# Side-chain substitutions in an antibody Fv modelled against a TopBP1 BRCT domain

The antibody Fv covered a mixed surface on a BRCT domain of Xenopus laevis DNA topoisomerase 2-binding protein 1-A (TopBP1), comprising a charged loop-and-helix segment and a neighbouring, more hydrophobic patch. All structures and binding effects described here were computed, and none was measured.

Target sequence: VYNMAMADVTISCTSLDKETREDVHHYVQIMGGCVYRDLNVSVTHLIAGEVGSKKYLVAASLEKPILLPSWVKELWEKSNQRIIRYSDV

Starting design: VH: QVQLVQSGSEVKKPGASVKVSCKASGYTSGNYYISWVRQAPGQGLEWMGWIYSDGGMAKYGNNLQGRVTVTTDTSTATAYMEVRSLTSDDTAVYYCARRPLLPKYKGDEVWGQGTLVTVSS VL: DVVMTQSPLSLPVTLGQPASISCRSSQSLVDDDGVSWLNWFQQRPGQSPRRLIYKASNRDSGVPDRFSGSGSGTTFTLKISRVEAEDVGIYYCMQDYHSPRTFGQGTKVEIK

Predicted complex (target, then binder):
């Protein structure tokens, strides 16, 4: 294992089309992170494509970070060139 | 209210390229998708591609994947679509559309006025 | 590609009467949250398309409440409770869950 940019990251997704969700899951996992279908206490970040889903509202009320899929892609691009520690972007 | 203003109509010869711009006018903020859709004369709608406003991810229609590029310029709030290797089958009105992604905007979708691209010899 | 099939393709209607348009997808449009990714668009003559309904049943801002969407999974319906003259145009369903995004053939609504 040589890419751990998301070792402390656990995500759930909401409001993403199928291909985007599969890409996000793939990249988070190869960066050492975890993916859960449901929003639970272990989830550190919600990846959302749109506002207004039930997951979105719960994550907002709990003040969990809510980020676009591009955040995952950006971290992959940075980490793929070298080992990068997790960051809260 | 945001409005999308597209570049003017164009006449091109087969084999050329066209680049259509789509600029958000008025006050804009936040993240959104930009989608591109075309409509040949008398025909239905065909989805061409989309891109996040930050330029991070782009997806394309299968039948156009090799000839279409979508980009954004966040400093000017402008999205672009380029179609290369034009043929007469590419004659159509090209529309851009914007959908807000996160938090301060509702899920309303806004469309540009359309850009007619005519490909003829 | 996911095929979106509309019925009918031509719909002559009487002012003040209800109208109904069906849309069927070749694959389920349901995401992990149980939401169906089906949109309805209206294109009035000479105008750009306008989204009416997203996620099967939600009206966009400014869309009159005589428009309603229903259905889930693979079968969807757009209803106009009382047709007005301004409702003339072509209506499209569109799915944006599967790549590539695809439209139905369109339903032309006109006053008879």
């Amino acid at each position: 294992v040589y890419n751990m940019a998301m070792a402390d990251v656990t995500i759930s997704c909401t409001s993403l089309d199928k291909e985007t969700r599969e890409d996000v899951h793939h990249y988070v996992q190869i960066m050492g992170g975890c993916v859960y279908r449901d929003l639970n206490v272990s989830v550190t970040h919600l990846i959302a494509g749109e506002v207004g889903s039930k997951k979105y509202l719960v994550a907002a009320s709990l003040e969990k970070p809510i980020l676009l899929p591009s955040w995952v892609k950006e971290l992959w691009e940075k980490s793929n060139q070298r080992i990068i520690r997790y960051s809260d972007v | 209210q945001v409005q999308l203003v597209q570049s003017g109509s164009e006449v091109k010869k087969p084999g050329a390229s066209v680049k259509v711009s789509c600029k958000a006018s008025g006050y804009t903020s936040g993240n959104y998708y930009i989608s591109w859709v075309r409509q040949a004369p008398g025909q239905g709608l065909e989805w061409m591609g989309w891109i996040y406003s930050d330029g991070g991810m782009a997806k394309y229609g299968n039948n156009l994947q090799g000839r279409v590029t979508v980009t954004t310029d966040t400093s000017t709030a402008t999205a672009y679509m380029e179609v290369r290797s034009l043929t007469s089958d590419d004659t159509a009105v090209y529309y851009c559309a914007r959908r807000p992604l996160l938090p301060k905007y509702k899920g309303d979708e806004v469309w540009g006025q359309g850009t007619l691209v005519t490909v003829s010899s | 590609d996911v095929v979106m099939t509309q019925s009918p393709l031509s719909l002559p209607v009487t002012l003040g009467q209800p109208a109904s348009i069906s849309c069927r997808s070749s694959q389920s449009l349901v995401d992990d949250d149980g939401v169906s990714w089906l949109n309805w668009f209206q294109q009035r003559p000479g105008q750009s398309p306008r989204r009416l309904i997203y996620k099967a049943s939600n009206r966009d801002s400014g869309v009159p409440d005589r428009f309603s969407g229903s259905g889930s999974g693979t079968t969807f319906t757009l209803k106009i409770s009382r047709v007005e003259a301004e409702d003339v145009g072509i209506y499209y369903c569109m799915q944006d869950y599967h790549s590539p995004r695809t439209f139905g053939q369109g339903t032309k609504v006109e006053i008879k």

Numbering is sequential along each chain. H: and L: mark the binder's heavy and light chains, and residues without a prefix belong to the target. Initially, the light chain lay mainly against Thr14 to Arg21, while the heavy chain covered Val51, Leu68 and the helix beginning at Pro69. Each candidate was made from, and compared with, the current lead, at first the starting design.

## Tryptophan in place of H:Tyr52, lysine in place of L:Trp37

With tryptophan in place of H:Tyr52 (CDR-H2) and lysine in place of L:Trp37 (CDR-L1), predicted affinity fell. H:Trp52 added Leu68 to the tyrosine's contact with Pro69, but L:Lys37 only grazed the Ser15–Asp17 loop that the indole had covered. Losing that broad surface may have been the cost, although the substitutions were not separated. Neither was kept.

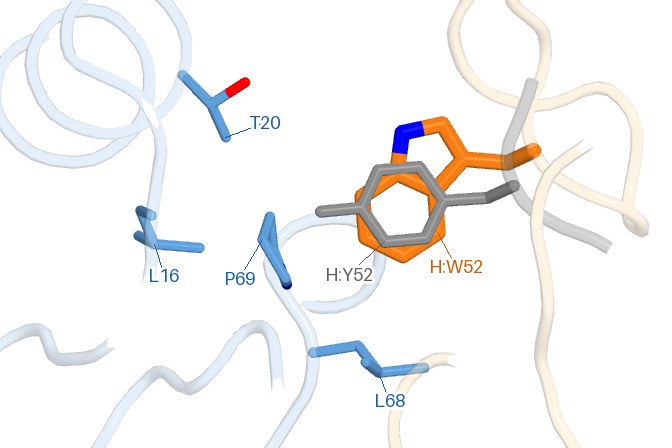
Tryptophan in place of H:Tyr52 near Leu68 and Pro69, with the old side chain gray, the new one orange and target residues blue. In every panel, a dashed line is a polar contact in that particular model; some don't hold up in repeat predictions, and the text doesn't count them.

## Asparagine in place of L:Asp33, arginine in place of L:Tyr97

Asparagine in place of L:Asp33 (CDR-L1) and arginine in place of L:Tyr97 (CDR-L3) lowered predicted affinity sharply. The aspartate had hydrogen-bonded to Thr14 and formed a salt bridge with Lys55. The tyrosine had rested against Asp17 and Lys18, hydrogen-bonding to Arg21 and, through its backbone, to that of Lys18. The candidate could not be placed reliably and was dropped. Both substitutions made the binder more positive near basic target residues, a plausible liability.

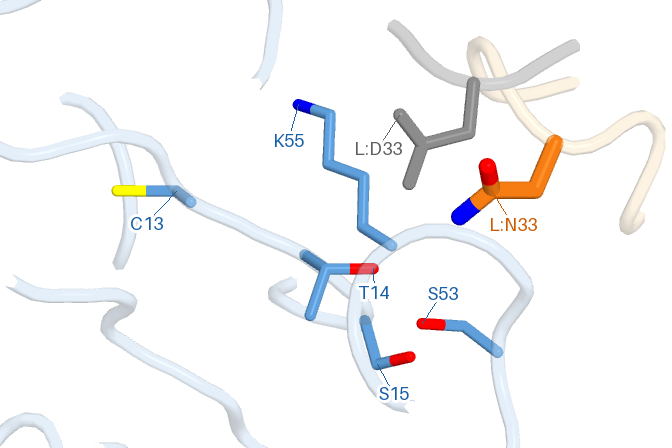
Asparagine in place of L:Asp33, with Thr14, Ser15 and Lys55.

## Proline in place of L:Asp31, isoleucine in place of L:Tyr97

Predicted affinity fell steeply with proline in place of L:Asp31 (CDR-L1) and isoleucine in place of L:Tyr97. No dependable binding geometry emerged, and the pair was discarded. L:Asp31 had made no persistent target contact, but proline could have distorted its loop, while isoleucine offered neither the tyrosine's ring nor its hydroxyl. Either could have been responsible.

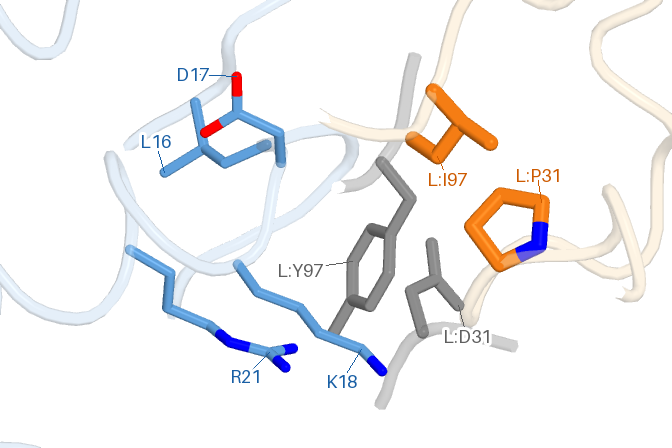
Isoleucine in place of L:Tyr97 and proline in place of L:Asp31, with Asp17, Lys18 and Arg21.

## Glutamate in place of L:Asp31

Glutamate in place of L:Asp31 reduced predicted affinity and was not retained. Unlike aspartate, it reached the backbone of Ser15 and Leu16 and formed hydrogen bonds there. However, L:Asp32 lost its packing and salt bridge with Arg21, and L:Asp33 lost its salt bridge with Lys55. The new bonds apparently did not repay the disturbance to these neighbours.

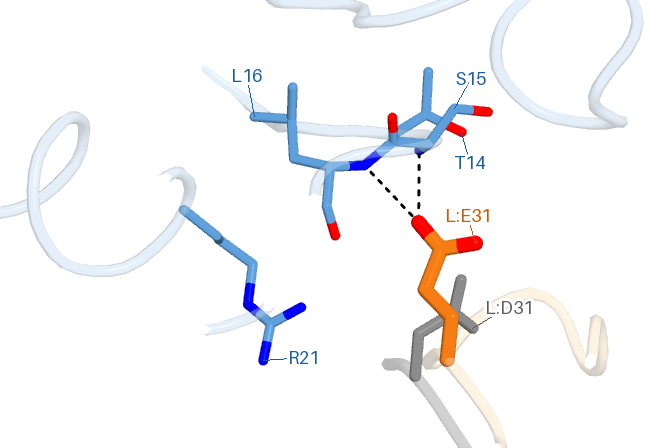
Glutamate in place of L:Asp31, with Ser15, Leu16 and Arg21.

## Isoleucine in place of L:Asp33, tryptophan in place of L:Tyr97

Combining isoleucine in place of L:Asp33 with tryptophan in place of L:Tyr97 caused a large fall in predicted affinity. The binder's position became uncertain, and the lead was unchanged. Isoleucine could not reproduce the polar bonds to Thr14 and Lys55, and tryptophan lacked a hydroxyl for Arg21, but their separate effects were unknown.

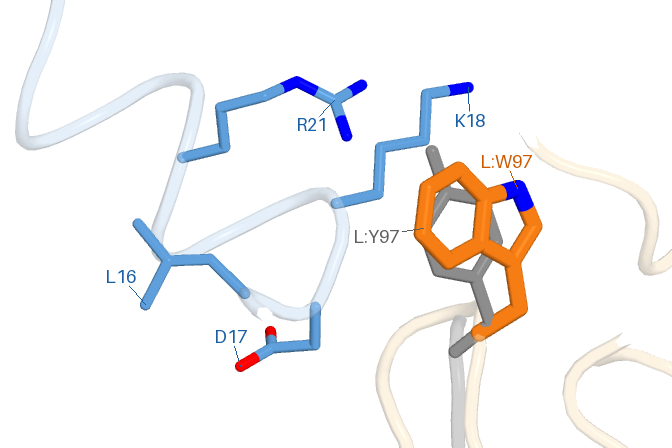
Tryptophan in place of L:Tyr97, overlaid on the current lead's pose, with Asp17, Lys18 and Arg21.

## Glutamate in place of L:Tyr97

Glutamate in place of L:Tyr97 sent predicted affinity far down. It formed a salt bridge with Arg21, but in a different binding orientation, without the tyrosine's contacts to Asp17 and Lys18. Complementary charge thus seemed a poor exchange for a ring that helped seat CDR-L3. Tyrosine stayed.

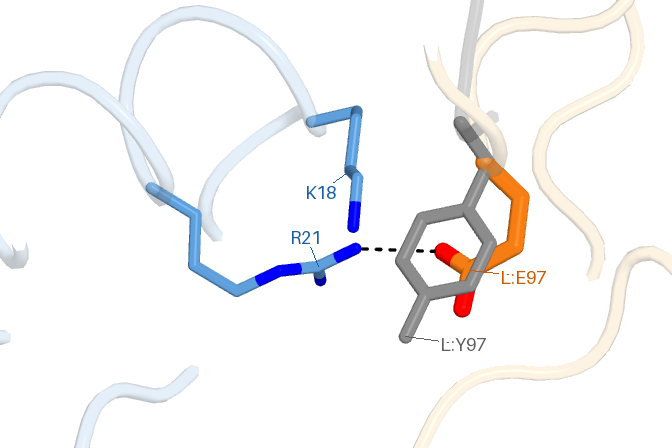
Glutamate in place of L:Tyr97, with the earlier binder overlaid on the candidate's pose beside Lys18 and Arg21.

## Lysine in place of L:Asp33

Predicted affinity dropped heavily with lysine in place of L:Asp33, and the candidate was set aside. The complex was too uncertain to assign new contacts. Reversing the charge removed the partner of Lys55 and probably introduced repulsion, suggesting that this site needed an acidic side chain.

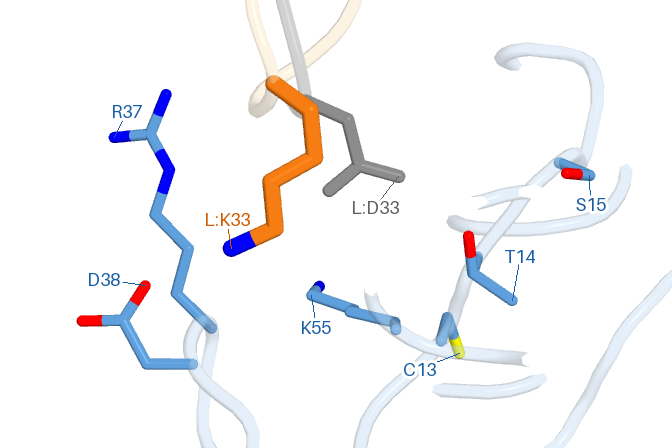
Lysine in place of L:Asp33, overlaid on the current lead's pose, with Thr14, Arg37 and Lys55.

## Methionine in place of H:Leu102, phenylalanine in place of H:Tyr105

Methionine in place of H:Leu102 and phenylalanine in place of H:Tyr105, both in CDR-H3, left predicted affinity about the same. Methionine kept the leucine's contact with Val51 but not with Leu68, and phenylalanine lost the tyrosine's marginal touch on Val51. The patch appeared to tolerate another flexible hydrophobic residue, but the pair was not adopted.

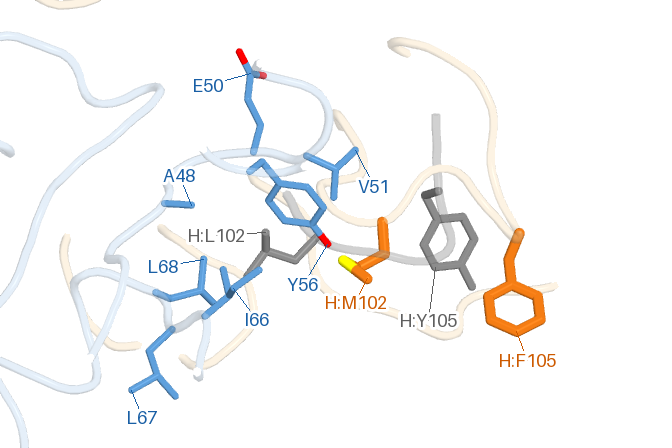
Methionine in place of H:Leu102 and phenylalanine in place of H:Tyr105, with Val51 and Leu68.

## Tyrosine in place of L:Arg101

Tyrosine in place of L:Arg101 (CDR-L3) raised predicted affinity, and this candidate became the current lead. Arginine had made no lasting target contact, whereas tyrosine packed against Asp17 and hydrogen-bonded to it. A rigid ring with a hydroxyl donor probably suited this loop carboxylate better than the flexible arginine. Elsewhere, H:Met57 gained contact with Ser70, and H:Leu102 with Ile66 and Leu67.

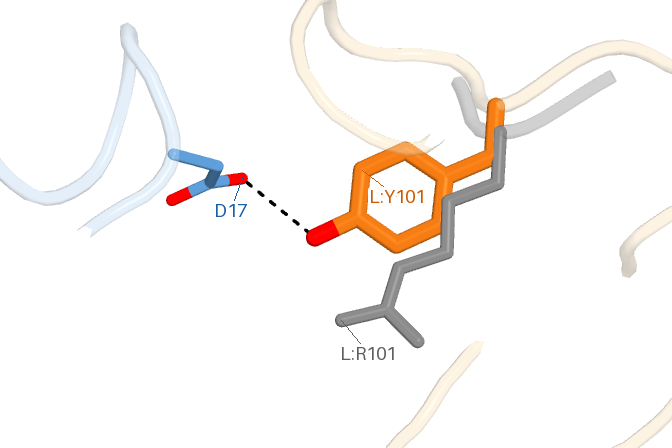
Tyrosine in place of L:Arg101, with Asp17.

## Leucine in place of H:Gly56

Predicted affinity held level with leucine in place of H:Gly56 (CDR-H2). The glycine's backbone hydrogen bond to Lys73 gave way to side-chain packing against Ser70 and Glu74 on the helix. H:Met57 gained Lys73, while H:Leu102 lost Ile66 and Leu67. Gains and losses may have cancelled, and the lead kept glycine.

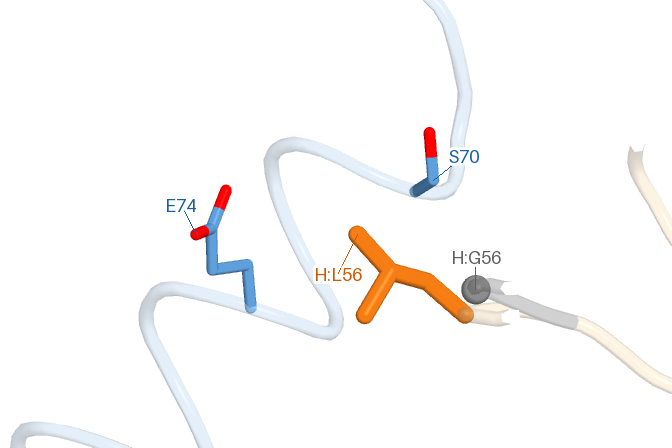
Leucine in place of H:Gly56, with Ser70 and Glu74.

## Glycine in place of H:Asn31

With glycine in place of H:Asn31 (CDR-H1), predicted affinity declined. Asparagine had leaned against Leu68, which glycine no longer reached. H:Leu102 also lost Tyr56 and Ile66, and H:Met57 exchanged Ser70 for Lys73. Even a polar side chain seemed useful for covering the edge of the hydrophobic patch, and asparagine remained.

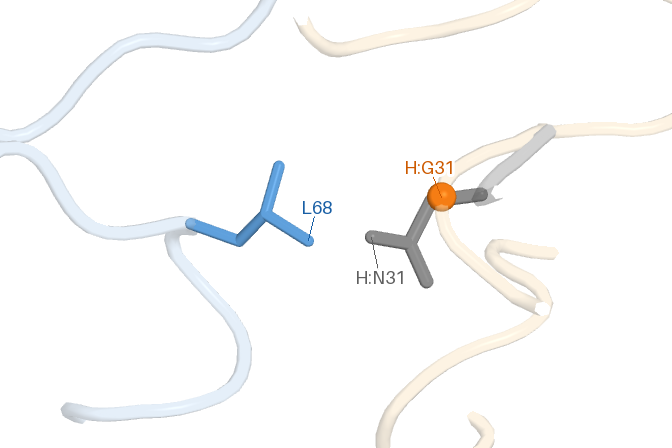
Glycine in place of H:Asn31, with Leu68.

## Methionine in place of H:Tyr33

Methionine in place of H:Tyr33 (CDR-H1) increased predicted affinity and was carried forward in the new lead. Neither side chain was in regular contact with the target, so the contacts did not explain the gain. An indirect effect on loop packing was possible.

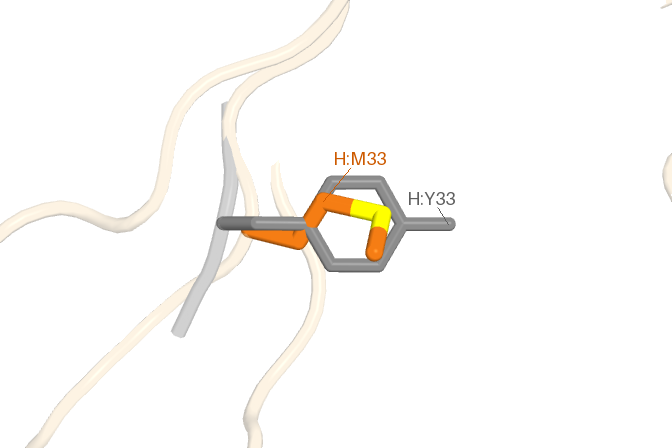
Methionine in place of H:Tyr33, with no target residue close enough to be drawn.

## Proline in place of H:Gly107, glutamate in place of L:Asp33

Proline in place of H:Gly107 (CDR-H3), together with glutamate in place of L:Asp33, made little difference to predicted affinity. Neither residue at H:107 engaged the target. Glutamate kept the Thr14 hydrogen bond and Lys55 packing, lost the salt bridge, and added packing on Thr14 and a hydrogen bond to the Ser15 backbone. Elsewhere, changes included a salt bridge gained between H:Arg99 and Glu50 and a backbone bond lost between H:Leu102 and Gly49. These exchanges apparently balanced, and the pair was not kept.

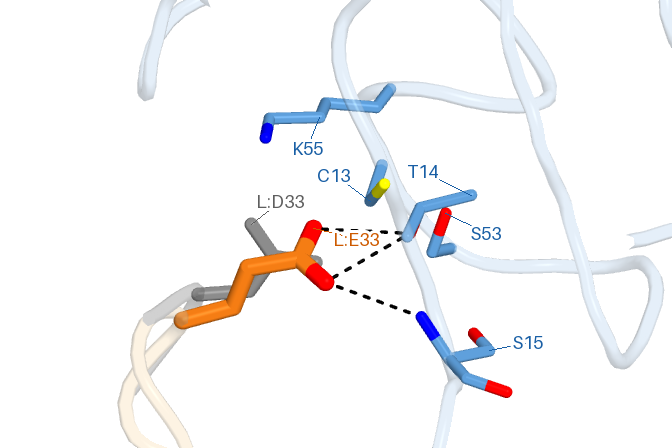
Glutamate in place of L:Asp33, with Thr14, Ser15 and Lys55.

## Asparagine in place of L:Tyr97

Predicted affinity fell with asparagine in place of L:Tyr97, so tyrosine was retained. Asparagine preserved the backbone pairing with Lys18 and bonded to that backbone through its side chain too, but lost the ring's packing and the hydrogen bond to Arg21. Keeping hold of Lys18 may explain why the fall was smaller than with glutamate on an earlier lead.

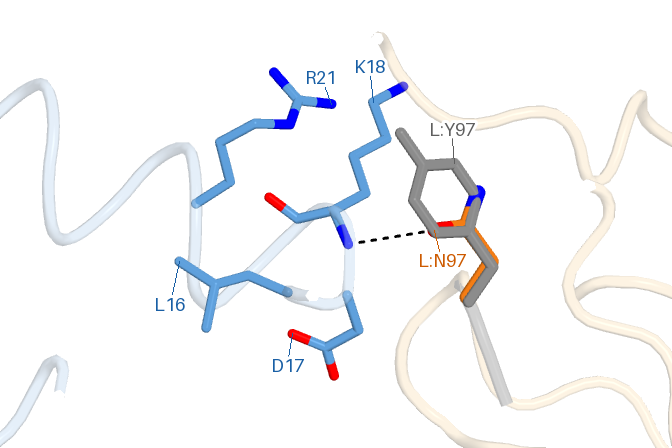
Asparagine in place of L:Tyr97, with Asp17, Lys18 and Arg21.

## Phenylalanine in place of H:Leu101

Phenylalanine in place of H:Leu101 (CDR-H3) cut predicted affinity substantially and was rejected. The ring kept the leucine's contact with Leu68 and reached Gly49. However, H:Leu102 lost its backbone bond to Gly49 and its packing against Glu50, and H:Tyr52 lost Leu68. Despite polar gains at H:Asp54 and H:Arg99, the ring seemed to crowd its neighbours.

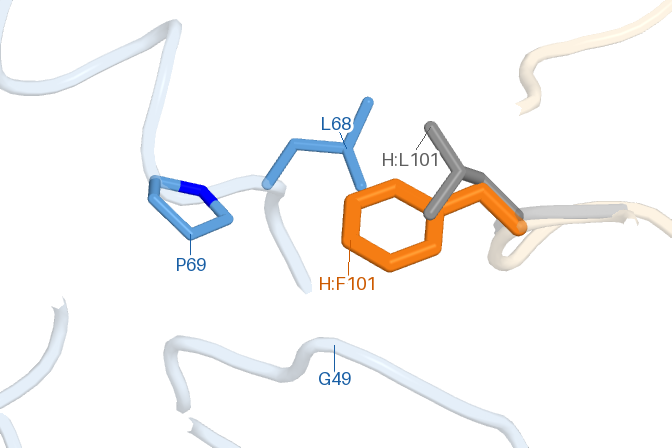
Phenylalanine in place of H:Leu101, with Gly49, Leu68 and Pro69.

## Glutamate in place of L:Asp33

On its own, glutamate in place of L:Asp33 left predicted affinity essentially unchanged. It maintained the Thr14 hydrogen bond and Lys55 packing, and traded the salt bridge for packing against Thr14. Either acid therefore appeared acceptable, even without a persistent ion pair. The lead stayed as it was.

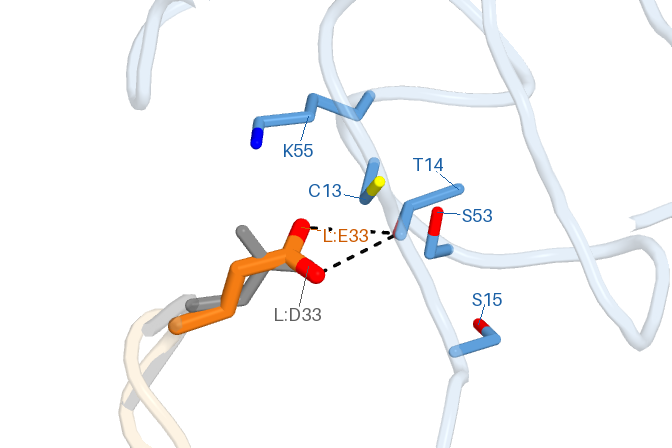
Glutamate in place of L:Asp33, beside Thr14, Ser53 and Lys55.

## Phenylalanine in place of H:Gly56, glutamate in place of L:Asp33

With phenylalanine in place of H:Gly56 and glutamate in place of L:Asp33, predicted affinity rose, and both entered the lead. Glycine had by then only brushed Ser70 and Lys73. Phenylalanine lay against Ser70, Lys73, Glu74 and Glu77, and its backbone hydrogen-bonded to Lys73. L:Glu33 again engaged Thr14 and Lys55 without the salt bridge, and bonded to the Ser15 backbone. Because glutamate alone had been neutral, the gain probably came from phenylalanine, which covered more of the helix than leucine had.

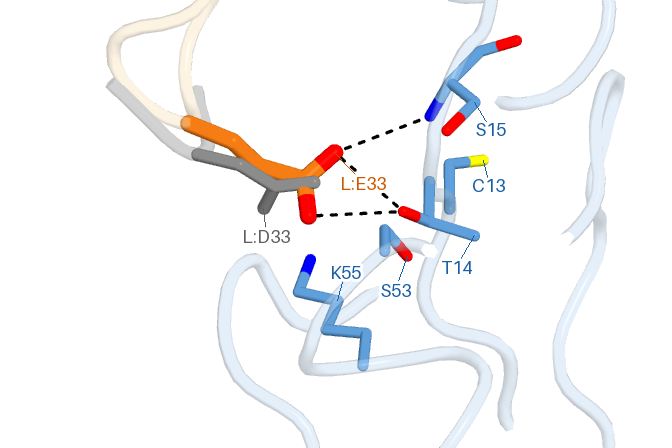
Glutamate in place of L:Asp33, among Thr14, Ser15 and Lys55.

## Tyrosine in place of H:Leu101

Tyrosine in place of H:Leu101 lowered predicted affinity and was not adopted. Like phenylalanine, it added Gly49 to the leucine's contact with Leu68. H:Leu102 gained Tyr56, but H:Phe56 lost Ser70 and H:Lys59 lost its salt bridge with Glu19. This again suggested that an aromatic ring here disturbed the wider fit.

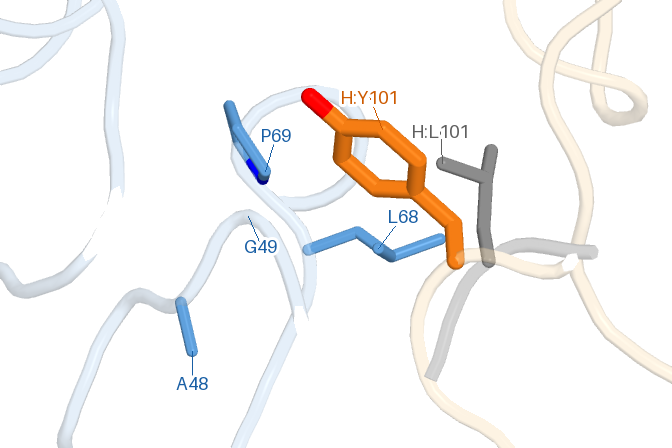
Tyrosine in place of H:Leu101, with Gly49, Leu68 and Pro69.

## The resulting design and the target's preferences

The best design carried H:Met33, H:Phe56, L:Glu33 and L:Tyr101. Its predicted affinity was far above that of the starting design, and its interface was modelled with confidence.

Final design: VH: QVQLVQSGSEVKKPGASVKVSCKASGYTSGNYMISWVRQAPGQGLEWMGWIYSDGFMAKYGNNLQGRVTVTTDTSTATAYMEVRSLTSDDTAVYYCARRPLLPKYKGDEVWGQGTLVTVSS VL: DVVMTQSPLSLPVTLGQPASISCRSSQSLVDDEGVSWLNWFQQRPGQSPRRLIYKASNRDSGVPDRFSGSGSGTTFTLKISRVEAEDVGIYYCMQDYHSPYTFGQGTKVEIK

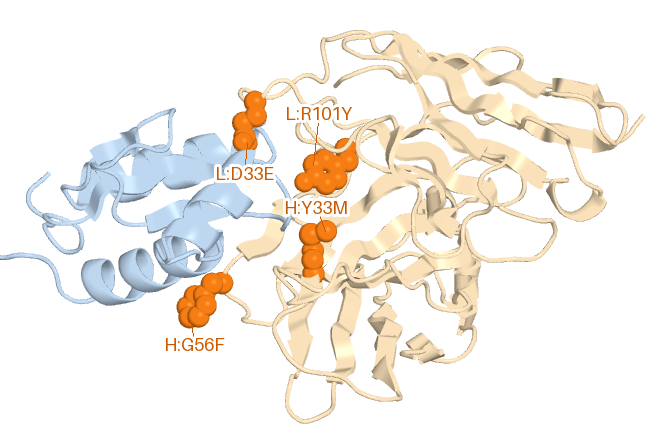
The whole final complex, with the target pale blue, the binder pale orange and side chains that differ from the start as orange spheres.

Along Thr14 to Arg21, the predictions favored aromatic residues able to pack and hydrogen-bond: L:Tyr97 against Asp17, Lys18 and Arg21, and L:Tyr101 against Asp17. L:Trp37 covered the adjoining loop, although it was never tested alone. They also favored an acid of either length at L:33, facing Thr14 and Lys55, and the short L:Asp31, which left L:Asp32 paired with Arg21.

On the heavy-chain side, the predictions favored leucine at H:101 against Leu68, a hydrophobic side chain at H:102 against Val51, asparagine over glycine at H:31, and phenylalanine at H:56 along the Ser70–Glu77 helix face. Methionine at H:33 helped without a direct contact. The salt bridges from H:Lys59 to Glu19 and Asp23, and from L:Lys55 to Glu50, persisted but were not probed.

The predictions argued against positive charge at L:33, replacement of L:Tyr97, aromatic rings at H:101, and longer side chains that gained a contact at the expense of their neighbours' established ones.